Student: The target is a nucleotide pyrophosphohydrolase from Opitutaceae, with this sequence: MPTDPASPLAPLTQRAREIRAAFDAHNTAAGRPTWTPLQLAQGFSADVGALNKLLMMRAGLREAPPDLDARLAHELADCLWSILVLADAHGIDLEKSFHNTMDSLEAKLRP

The starting antibody Fv, numbered sequentially along each chain, is: VH: QVQLVQSGAEVKKPGASVKVSCKASGYTISRHFVNWVRQAPGQGLEWMGLIFASFGVTNYAQKLQGRVTMTTDTSTSTAYMELRSLRSDDTAVYYCARFSYYGYYDYWGQGTLVTVSS VL: DIQMTQSPSSLSASVGDRVTITCKASQNIYDGLGWYQQKPGKAPKRLIYSASILQSGVPSRFSGSGSGTEFTLTISNLQPEDFATYYCQQGYVARLTFGQGTKLEIK

This is the structural model for those sequences.
Amino acid sequence: MPTDPASPLAPLTQRAREIRAAFDAHNTAAGRPTWTPLQLAQGFSADVGALNKLLMMRAGLREAPPDLDARLAHELADCLWSILVLADAHGIDLEKSFHNTMDSLEAKLRP
Amino acid sequence: QVQLVQSGAEVKKPGASVKVSCKASGYTISRHFVNWVRQAPGQGLEWMGLIFASFGVTNYAQKLQGRVTMTTDTSTSTAYMELRSLRSDDTAVYYCARFSYYGYYDYWGQGTLVTVSS
Amino acid sequence: DIQMTQSPSSLSASVGDRVTITCKASQNIYDGLGWYQQKPGKAPKRLIYSASILQSGVPSRFSGSGSGTEFTLTISNLQPEDFATYYCQQGYVARLTFGQGTKLEIK
Repeated sequence: MPTDPASPLAPLTQRAREIRAAFDAHNTAAGRPTWTPLQLAQGFSADVGALNKLLMMRAGLREAPPDLDARLAHELADCLWSILVLADAHGIDLEKSFHNTMDSLEAKLRP
Repeated sequence: QVQLVQSGAEVKKPGASVKVSCKASGYTISRHFVNWVRQAPGQGLEWMGLIFASFGVTNYAQKLQGRVTMTTDTSTSTAYMELRSLRSDDTAVYYCARFSYYGYYDYWGQGTLVTVSS
Repeated sequence: DIQMTQSPSSLSASVGDRVTITCKASQNIYDGLGWYQQKPGKAPKRLIYSASILQSGVPSRFSGSGSGTEFTLTISNLQPEDFATYYCQQGYVARLTFGQGTKLEIK
């Protein structure tokens, strides 16, 4: 249940929905269409690319800004936001799916 | 749980104004779209407009420009739709609704009948 | 504004039938289409969003398809509780618009 108050992801999902609605309000004010689930997926791909670039900087493979740690934390939060809103857009109970997947992996890894 | 409860039925004369209220529970009203939709007797659904109060965004149906104002009062968690210069063809059931464009949320008020008659 | 044209305006069918309702948009709305069901004296209820994604709790006999300008709602294995009026609605860009409605009567 996406509205279960005992779920650790429920308050995060609620906040992510509010920010998604704010992006849609911005586009509405500008006369632009709101984001589709496919466009959200494209945005997530860009977030992953940005995260990879920051990790290259941390590894010394690219020049790093003085605020690298703050940018890395921000980009990880962006990636999480994308996953939350994609699950929401497709009606997926992400917490249940995560636990089911972890249980499956654990069983597979046992000797 | 999200719930939208609207004010009661109203009877108005042509030229008057009506202000329908929509009290929200279970969420922060100013951080989500509130849509207003009306339905004249025996007719289809007509979108009237929307408000996203925390960003100061409103968007009204073209035929209602200049006659409609949508507002919220965050302290009472209530949205309002005011329609001015009423005409007999404004007789309808007026709904407030929270639905996302591409999400699973779909919540509607119970409707408010507004009758405009001489 | 984007006009939404539904067809047919009404139809009659028997329990167990498969029925199809179509909706045309006056311009490309990608998958930005919802389908609503309304029973007399009740507020509308959304069945499908993003053209094809079922709202939670909606029976799987309802399905939506299409993209761009042409969209279809299909009800398989029609049940007595499916008697209602159906509306498409574009949610791609404000100002939002509804189709004219399709009244489904069960024989």

How does it sit?

Tutor: Every structure and binding outcome here is a prediction, with no measured affinities behind it. The heavy chain lies along a target helix: its Arg31 forms a salt bridge with Glu18, while its Phe33, Phe52, Phe55 and Val57 cover the stretch from Ala21 to Ala25. Heavy-chain CDR-H3 and light-chain CDR-L3 meet the target from Pro33 to Pro37, and light-chain Tyr49 and Ile53 reach target Ala89 and His90.

Student: How would binding shift with heavy-chain histidine 32 to tyrosine and tyrosine 104 to glutamate, plus light-chain aspartate 31 to isoleucine and tyrosine 92 to phenylalanine? In order, the old residues contact target Gln14 and Glu18; Pro2; Thr36 and Pro37, faintly; and Pro33 and Thr34.

Tutor: It would likely weaken. No reliable pose emerges, so the parent sequence stays. Losing the histidine's hydrogen bond to target Gln14 may contribute.

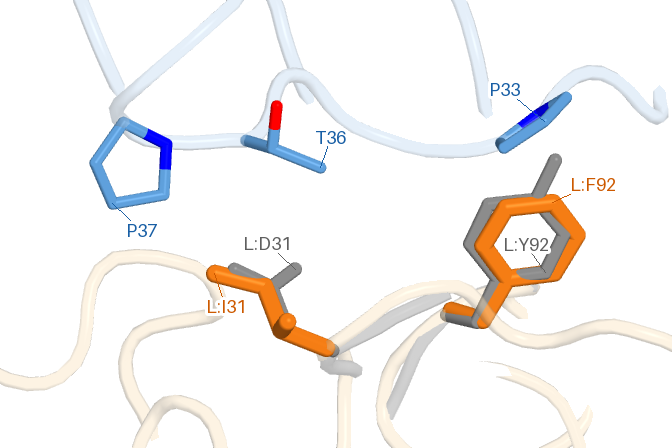
Light-chain tyrosine 92 to phenylalanine and aspartate 31 to isoleucine, overlaid on the earlier pose near target Pro33, Thr36 and Pro37, with old side chains gray, new ones orange and target residues blue. Throughout, dashed lines are the polar contacts of just the one model drawn; some don't hold up in repeat predictions, and the text doesn't count them.

Student: Tell me whether heavy-chain tyrosine 104 to glutamate with light-chain tyrosine 92 to asparagine binds better or worse. Those rings rest on target Pro2 and Pro33, respectively.

Tutor: Worse, by prediction, with no dependable placement. Small polar groups may replace ring-on-proline packing poorly.

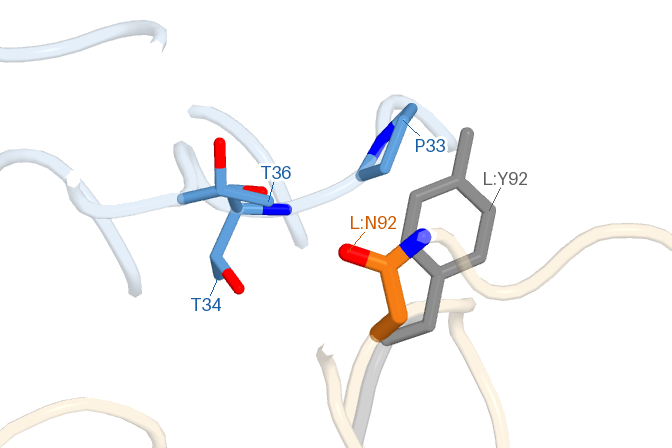
Light-chain tyrosine 92 to asparagine, with target Pro33, Thr34 and Thr36.

Student: Would heavy-chain tyrosine 101 to phenylalanine, tyrosine 104 to isoleucine and tyrosine 105 to arginine, with light-chain valine 93 to arginine, strengthen the grip? The originals meet target Thr34; Pro2; Gln14 and Arg17; and Pro33.

Tutor: No, the predicted grip weakens, and the pose is uncertain. Heavy-chain Arg105 might be repelled by target Arg17, to which the tyrosine hydrogen-bonds.

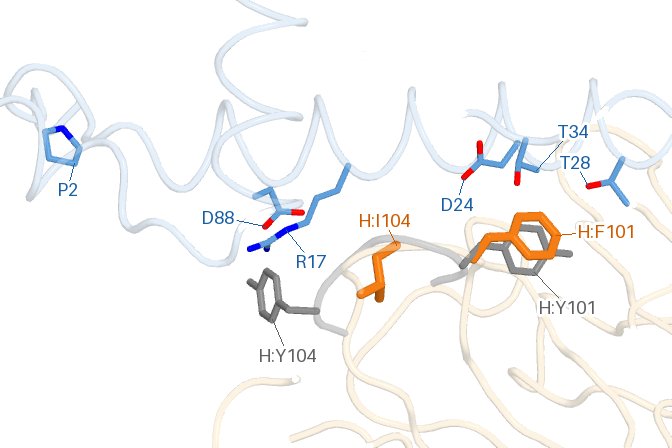
Heavy-chain tyrosine 101 to phenylalanine and tyrosine 104 to isoleucine, with target residues including Pro2, Thr34 and Asp88.

Student: Which way does binding move with heavy-chain threonine 28 to lysine, phenylalanine 33 to leucine and tyrosine 101 to glutamine? The threonine has no lasting contact, the phenylalanine covers target Asp24 and Ala25, and the tyrosine meets Thr34.

Tutor: Downward, in the prediction, without a convincing pose. Removing both aromatic rings plausibly costs packing.

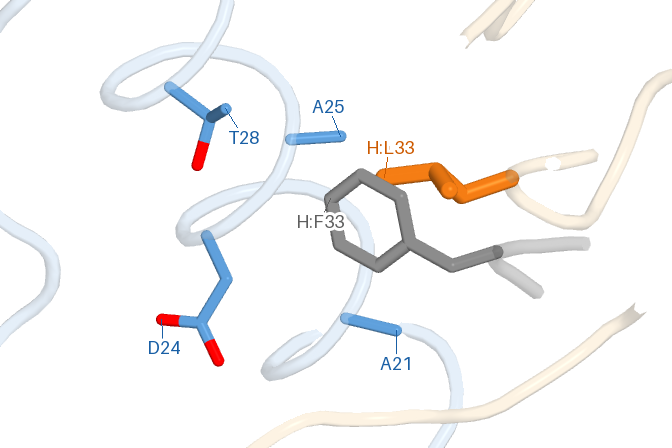
Heavy-chain phenylalanine 33 to leucine, with target Ala21, Asp24, Ala25 and Thr28.

Student: How is recognition affected by heavy-chain arginine 31 to lysine, arginine 98 to tyrosine, tyrosine 101 to asparagine and tyrosine 105 to proline? The originals pair with target Glu18, graze Gln14, touch Thr34, and hydrogen-bond to Gln14 and Arg17, respectively.

Tutor: Predicted recognition suffers, and the placement is unresolved. Proline cannot supply the tyrosine's hydrogen bonds, though any of these mutations could be responsible.

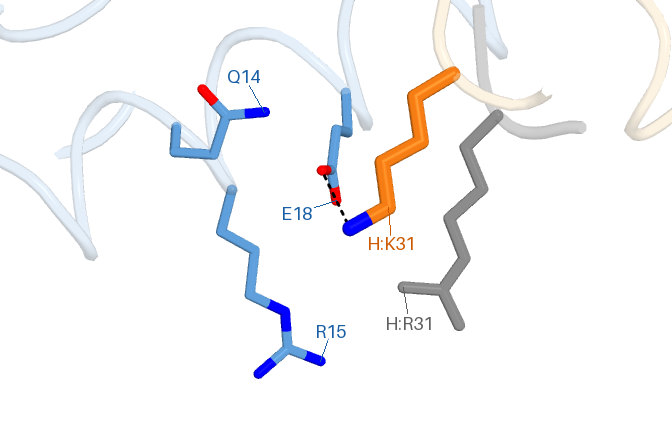
Heavy-chain arginine 31 to lysine, with target Gln14, Arg15 and Glu18.

Student: Do heavy-chain phenylalanine 33 to aspartate and light-chain alanine 94 to leucine make a better or worse binder? The ring covers target Asp24 and Ala25; the alanine brushes Thr28.

Tutor: A worse one is expected, with no trustworthy pose. A carboxylate beside target Asp24 would probably bring repulsion in place of packing.

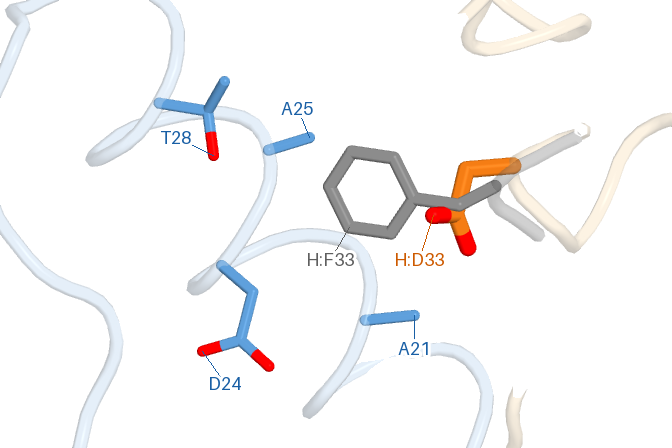
Heavy-chain phenylalanine 33 to aspartate, overlaid on the earlier pose near target Asp24 and Ala25.

Student: How would binding shift with heavy-chain phenylalanine 33 to methionine, tyrosine 102 to glutamine and tyrosine 104 to tryptophan, plus light-chain tyrosine 92 to serine? These rings meet target Asp24 and Ala25; Trp35 through Pro37; Pro2; and Pro33.

Tutor: It would likely weaken, and no firm pose appears. Stripping rings from both the helix and the neighbouring loop may remove too much contact surface.

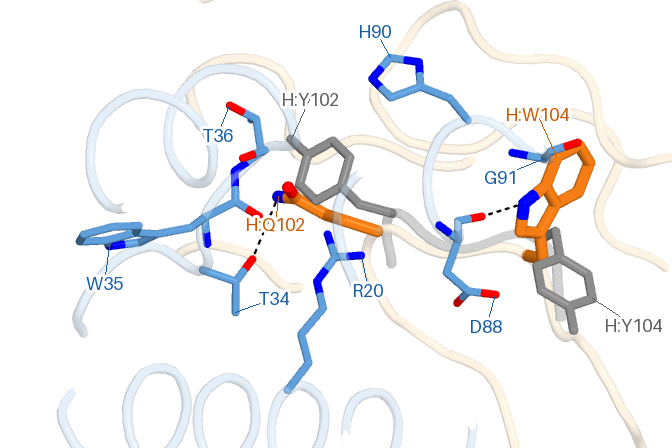
Heavy-chain tyrosine 102 to glutamine and tyrosine 104 to tryptophan, with target residues including Trp35, Thr36 and Asp88.

Student: Is binding better or worse with heavy-chain tyrosine 104 to leucine and light-chain tyrosine 92 to glutamate, replacing the rings on target Pro2 and Pro33?

Tutor: Worse, as modelled, with the pose in doubt. Glutamate seems a poor partner for a nonpolar proline, but the leucine may share responsibility.

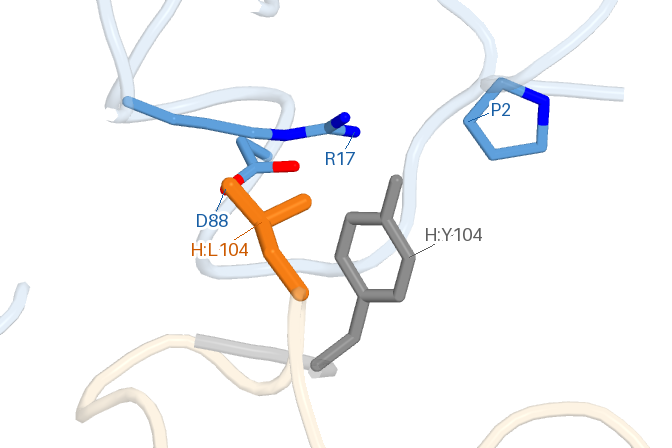
Heavy-chain tyrosine 104 to leucine, overlaid on the earlier pose near target Pro2, Arg17 and Asp88.

Student: Would heavy-chain arginine 31 to proline and phenylalanine 52 to tyrosine strengthen the grip? The arginine pairs with target Glu18; the ring covers Ala21, Ala22 and Ala25.

Tutor: No, the computed grip weakens, and no placement is convincing. Proline gives up the salt bridge and constrains the backbone, making it the likelier cause.

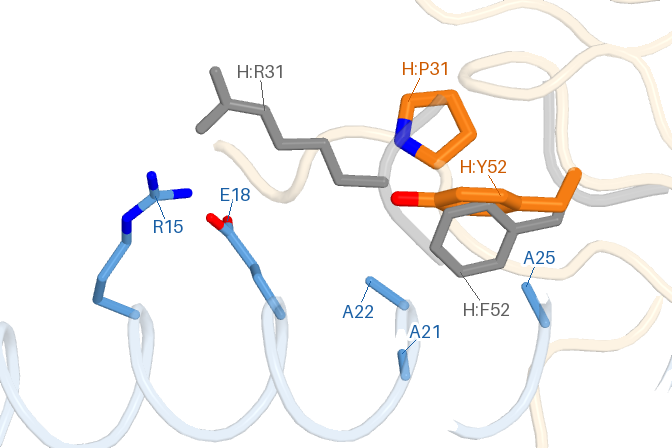
Heavy-chain phenylalanine 52 to tyrosine and arginine 31 to proline, overlaid on the earlier pose near target Glu18, Ala21 and Ala25.

Student: Which way does binding move with heavy-chain phenylalanine 55 to methionine and tyrosine 104 to proline? The rings touch target Ala22 and Pro2, respectively.

Tutor: Upward: predicted binding improves, and this mutant becomes the parent sequence. The methionine reaches target Ala22, Ala25 and His26. The proline packs against target Asp88, which also gains a hydrogen bond from heavy-chain Tyr105. A flexible side chain may follow the helix better, and proline may brace CDR-H3, but their effects cannot be separated.

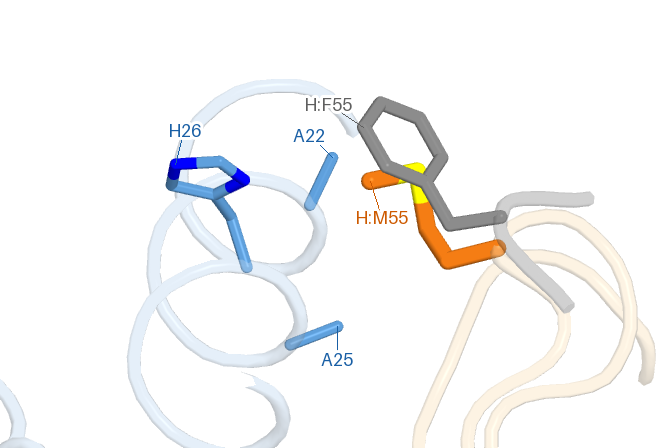
Heavy-chain phenylalanine 55 to methionine, with target Ala22, Ala25 and His26.

Student: How does recognition respond to heavy-chain tyrosine 101 to phenylalanine with light-chain tyrosine 92 to histidine? The first touches target Thr34; the second lies on Pro33 and hydrogen-bonds to Thr34 through its backbone.

Tutor: Predicted recognition improves, so both carry forward. The new rings keep that packing, the backbone-to-backbone bond survives, and heavy-chain Tyr102 now also touches target Thr34. Preserving flat rings probably keeps the fit, though such similar contacts hardly explain the gain.

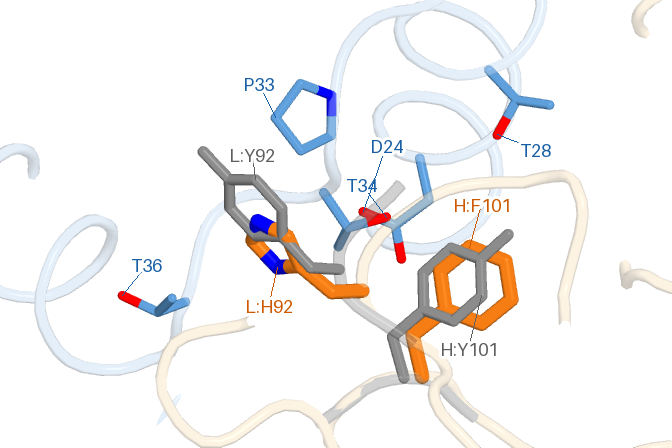
Light-chain tyrosine 92 to histidine and heavy-chain tyrosine 101 to phenylalanine, with target residues including Pro33 and Thr34.

Student: Do heavy-chain valine 34 to threonine, phenylalanine 52 to tyrosine and tyrosine 105 to aspartate, with light-chain valine 93 to lysine, give a better or worse binder? The first has no regular contact; the others meet target Ala21, Ala22 and Ala25; Arg17 and Asp88; and Pro33.

Tutor: A better one by prediction, and the new parent sequence. The threonine stays clear, the tyrosine and lysine keep their predecessors' contacts, and the aspartate only grazes target Arg17. Light-chain Tyr49 gains a hydrogen bond to target Asp88's backbone and packing on Ala89, perhaps offsetting the bonds lost with heavy-chain Tyr105.

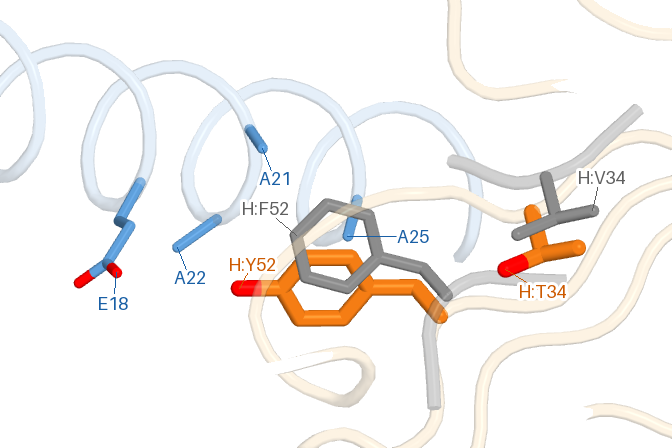
Heavy-chain phenylalanine 52 to tyrosine and valine 34 to threonine, with target Glu18, Ala21, Ala22 and Ala25.

Student: How would binding shift with heavy-chain arginine 31 to phenylalanine and proline 104 to leucine? The arginine pairs with target Glu18, near Arg15; the proline now rests on Arg17 and Asp88.

Tutor: It would likely weaken greatly, leaving no reliable pose. Losing the salt bridge and loosening CDR-H3 could both matter.

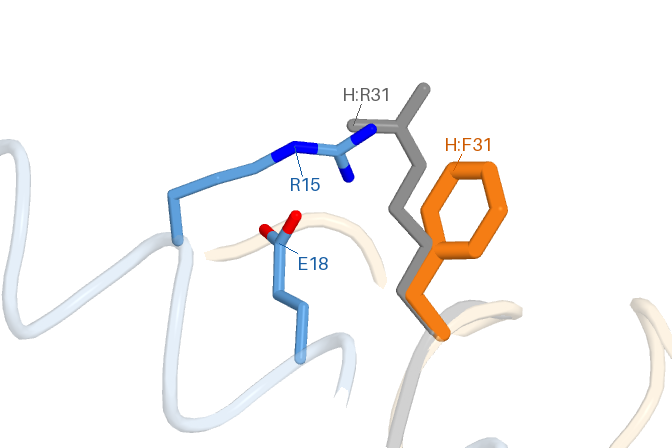
Heavy-chain arginine 31 to phenylalanine, overlaid on the earlier pose near target Arg15 and Glu18.

Student: Is binding better or worse with heavy-chain arginine 31 to lysine, plus light-chain aspartate 31 to asparagine and isoleucine 53 to valine? The originals pair with target Glu18, skim Pro37 and pack against His90.

Tutor: Far worse, the prediction says, with no settled placement despite the conservative mutations. Lysine keeps the charge but lacks arginine's broad hydrogen-bonding group, and valine may fall short of target His90.

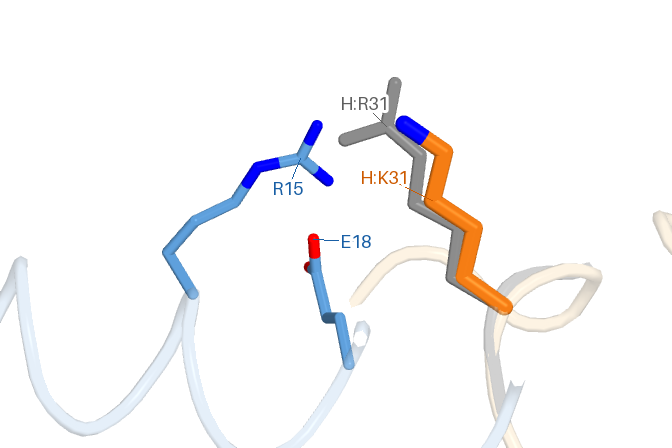
Heavy-chain arginine 31 to lysine, overlaid on the earlier pose near target Arg15 and Glu18.

Student: Would heavy-chain histidine 32 to leucine, serine 100 to glutamine and phenylalanine 101 to methionine strengthen the grip? The histidine now lies against target Arg17 and Glu18; the others have no persistent contact.

Tutor: Yes, the predicted grip strengthens, and this becomes the parent sequence. Leucine packs on target Glu18, glutamine lightly touches Arg17, Arg20, Ala21 and Asp24, and methionine makes no lasting contact. Heavy-chain Tyr102 trades target Trp35 for Ala89. The longer glutamine may fill a polar gap, though its contribution is not isolated.

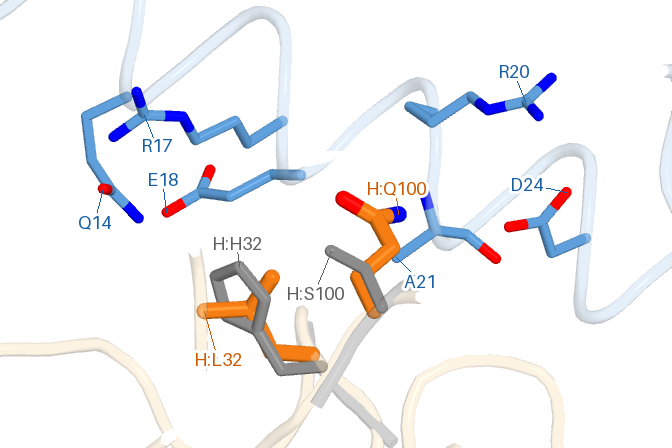
Heavy-chain histidine 32 to leucine and serine 100 to glutamine, with target residues including Arg17, Glu18, Arg20 and Asp24.

Student: Which way does binding move with heavy-chain arginine 31 to methionine and light-chain lysine 93 to isoleucine? They currently meet target Glu18 and Pro33, respectively.

Tutor: Sharply downward, as computed. Methionine still packs on target Glu18 without the salt bridge, while isoleucine touches Arg32 and Pro33. Heavy-chain Asn59 loses target Thr28, and heavy-chain Tyr102 returns from target Ala89 to Trp35. Packing alone apparently cannot replace the charge pair.

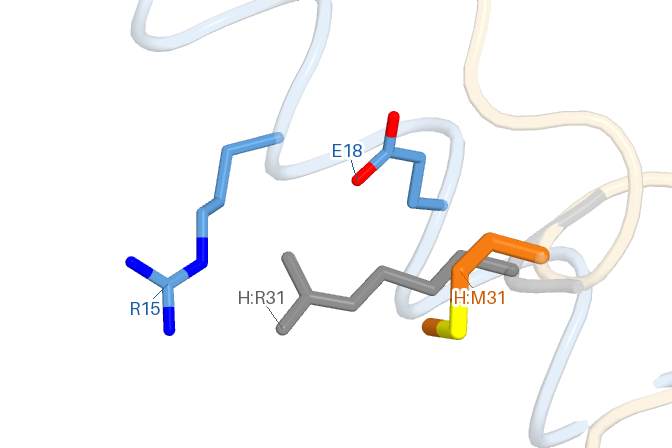
Heavy-chain arginine 31 to methionine, with target Arg15 and Glu18.

Student: What happens to recognition with heavy-chain phenylalanine 33 to valine and tyrosine 102 to histidine? The first covers target Ala21, Asp24 and Ala25; the second spans Thr34, Thr36, Pro37 and Ala89, whose backbone it also hydrogen-bonds.

Tutor: Predicted recognition suffers badly, and the pose becomes uncertain. Both smaller side chains probably leave gaps.

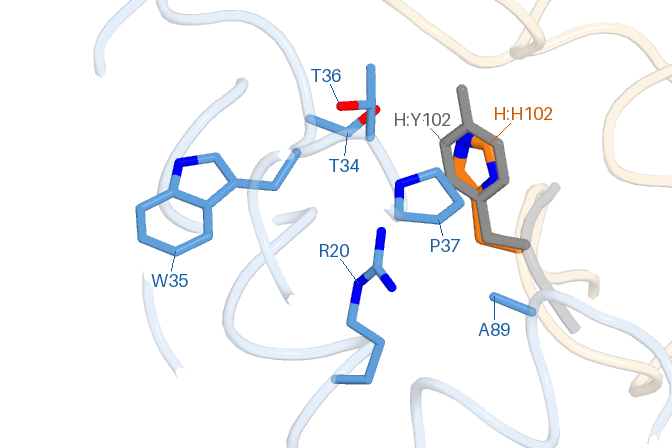
Heavy-chain tyrosine 102 to histidine, with target residues including Thr34, Thr36, Pro37 and Ala89.

Student: Do heavy-chain leucine 32 to phenylalanine and tyrosine 102 to leucine make a better or worse binder? The original leucine touches target Glu18; the tyrosine bridges Thr34, Thr36, Pro37 and Ala89.

Tutor: A much worse one is predicted. Phenylalanine adds target Arg17. The new leucine keeps Thr34 and Thr36 and bonds to Arg20 through its backbone, but loses Pro37 and Ala89. Despite some gains elsewhere, heavy-chain Phe33, Asn59 and Pro104 each lose contact surface, suggesting a shifted fit.

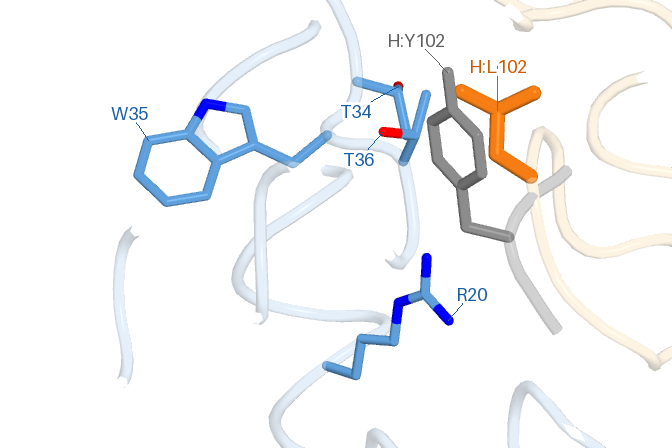
Heavy-chain tyrosine 102 to leucine, with the old binder overlaid on the new pose near target Arg20, Thr34 and Thr36.

Student: Which design comes out best?

Tutor: The current parent sequence, which has a confidently modelled interface and is predicted to bind far better than the start: VH: QVQLVQSGAEVKKPGASVKVSCKASGYTISRLFTNWVRQAPGQGLEWMGLIYASMGVTNYAQKLQGRVTMTTDTSTSTAYMELRSLRSDDTAVYYCARFQMYGPDDYWGQGTLVTVSS VL: DIQMTQSPSSLSASVGDRVTITCKASQNIYDGLGWYQQKPGKAPKRLIYSASILQSGVPSRFSGSGSGTEFTLTISNLQPEDFATYYCQQGHKARLTFGQGTKLEIK

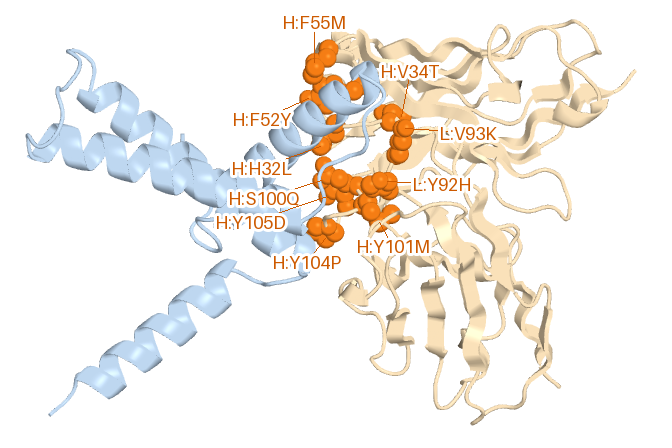
The final complex, with the target pale blue, the binder pale orange and side chains differing from the start as orange spheres.

Student: What does this target want from a binder?

Tutor: The predictions favor heavy-chain Arg31 pairing with target Glu18, and broad packing over the alanine-rich helix from heavy-chain Phe33, an aromatic at 52, Met55 and Val57. They favor a large ring at heavy-chain 102, linking the target's Thr34 to Pro37 stretch with Ala89, and compact proline at heavy-chain 104 against target Arg17 and Asp88. Light-chain His92 and Lys93 cover target Pro33, while light-chain Tyr49, Ser50 and Ile53 hold target Asp88 to His90 through hydrogen bonds and packing.

They disfavor replacing heavy-chain Arg31, even with lysine, shrinking heavy-chain Phe33 or Tyr102, putting bulky or acidic residues at heavy-chain 104, and removing the ring at light-chain 92. Since mutations always come in combination, each preference remains an inference.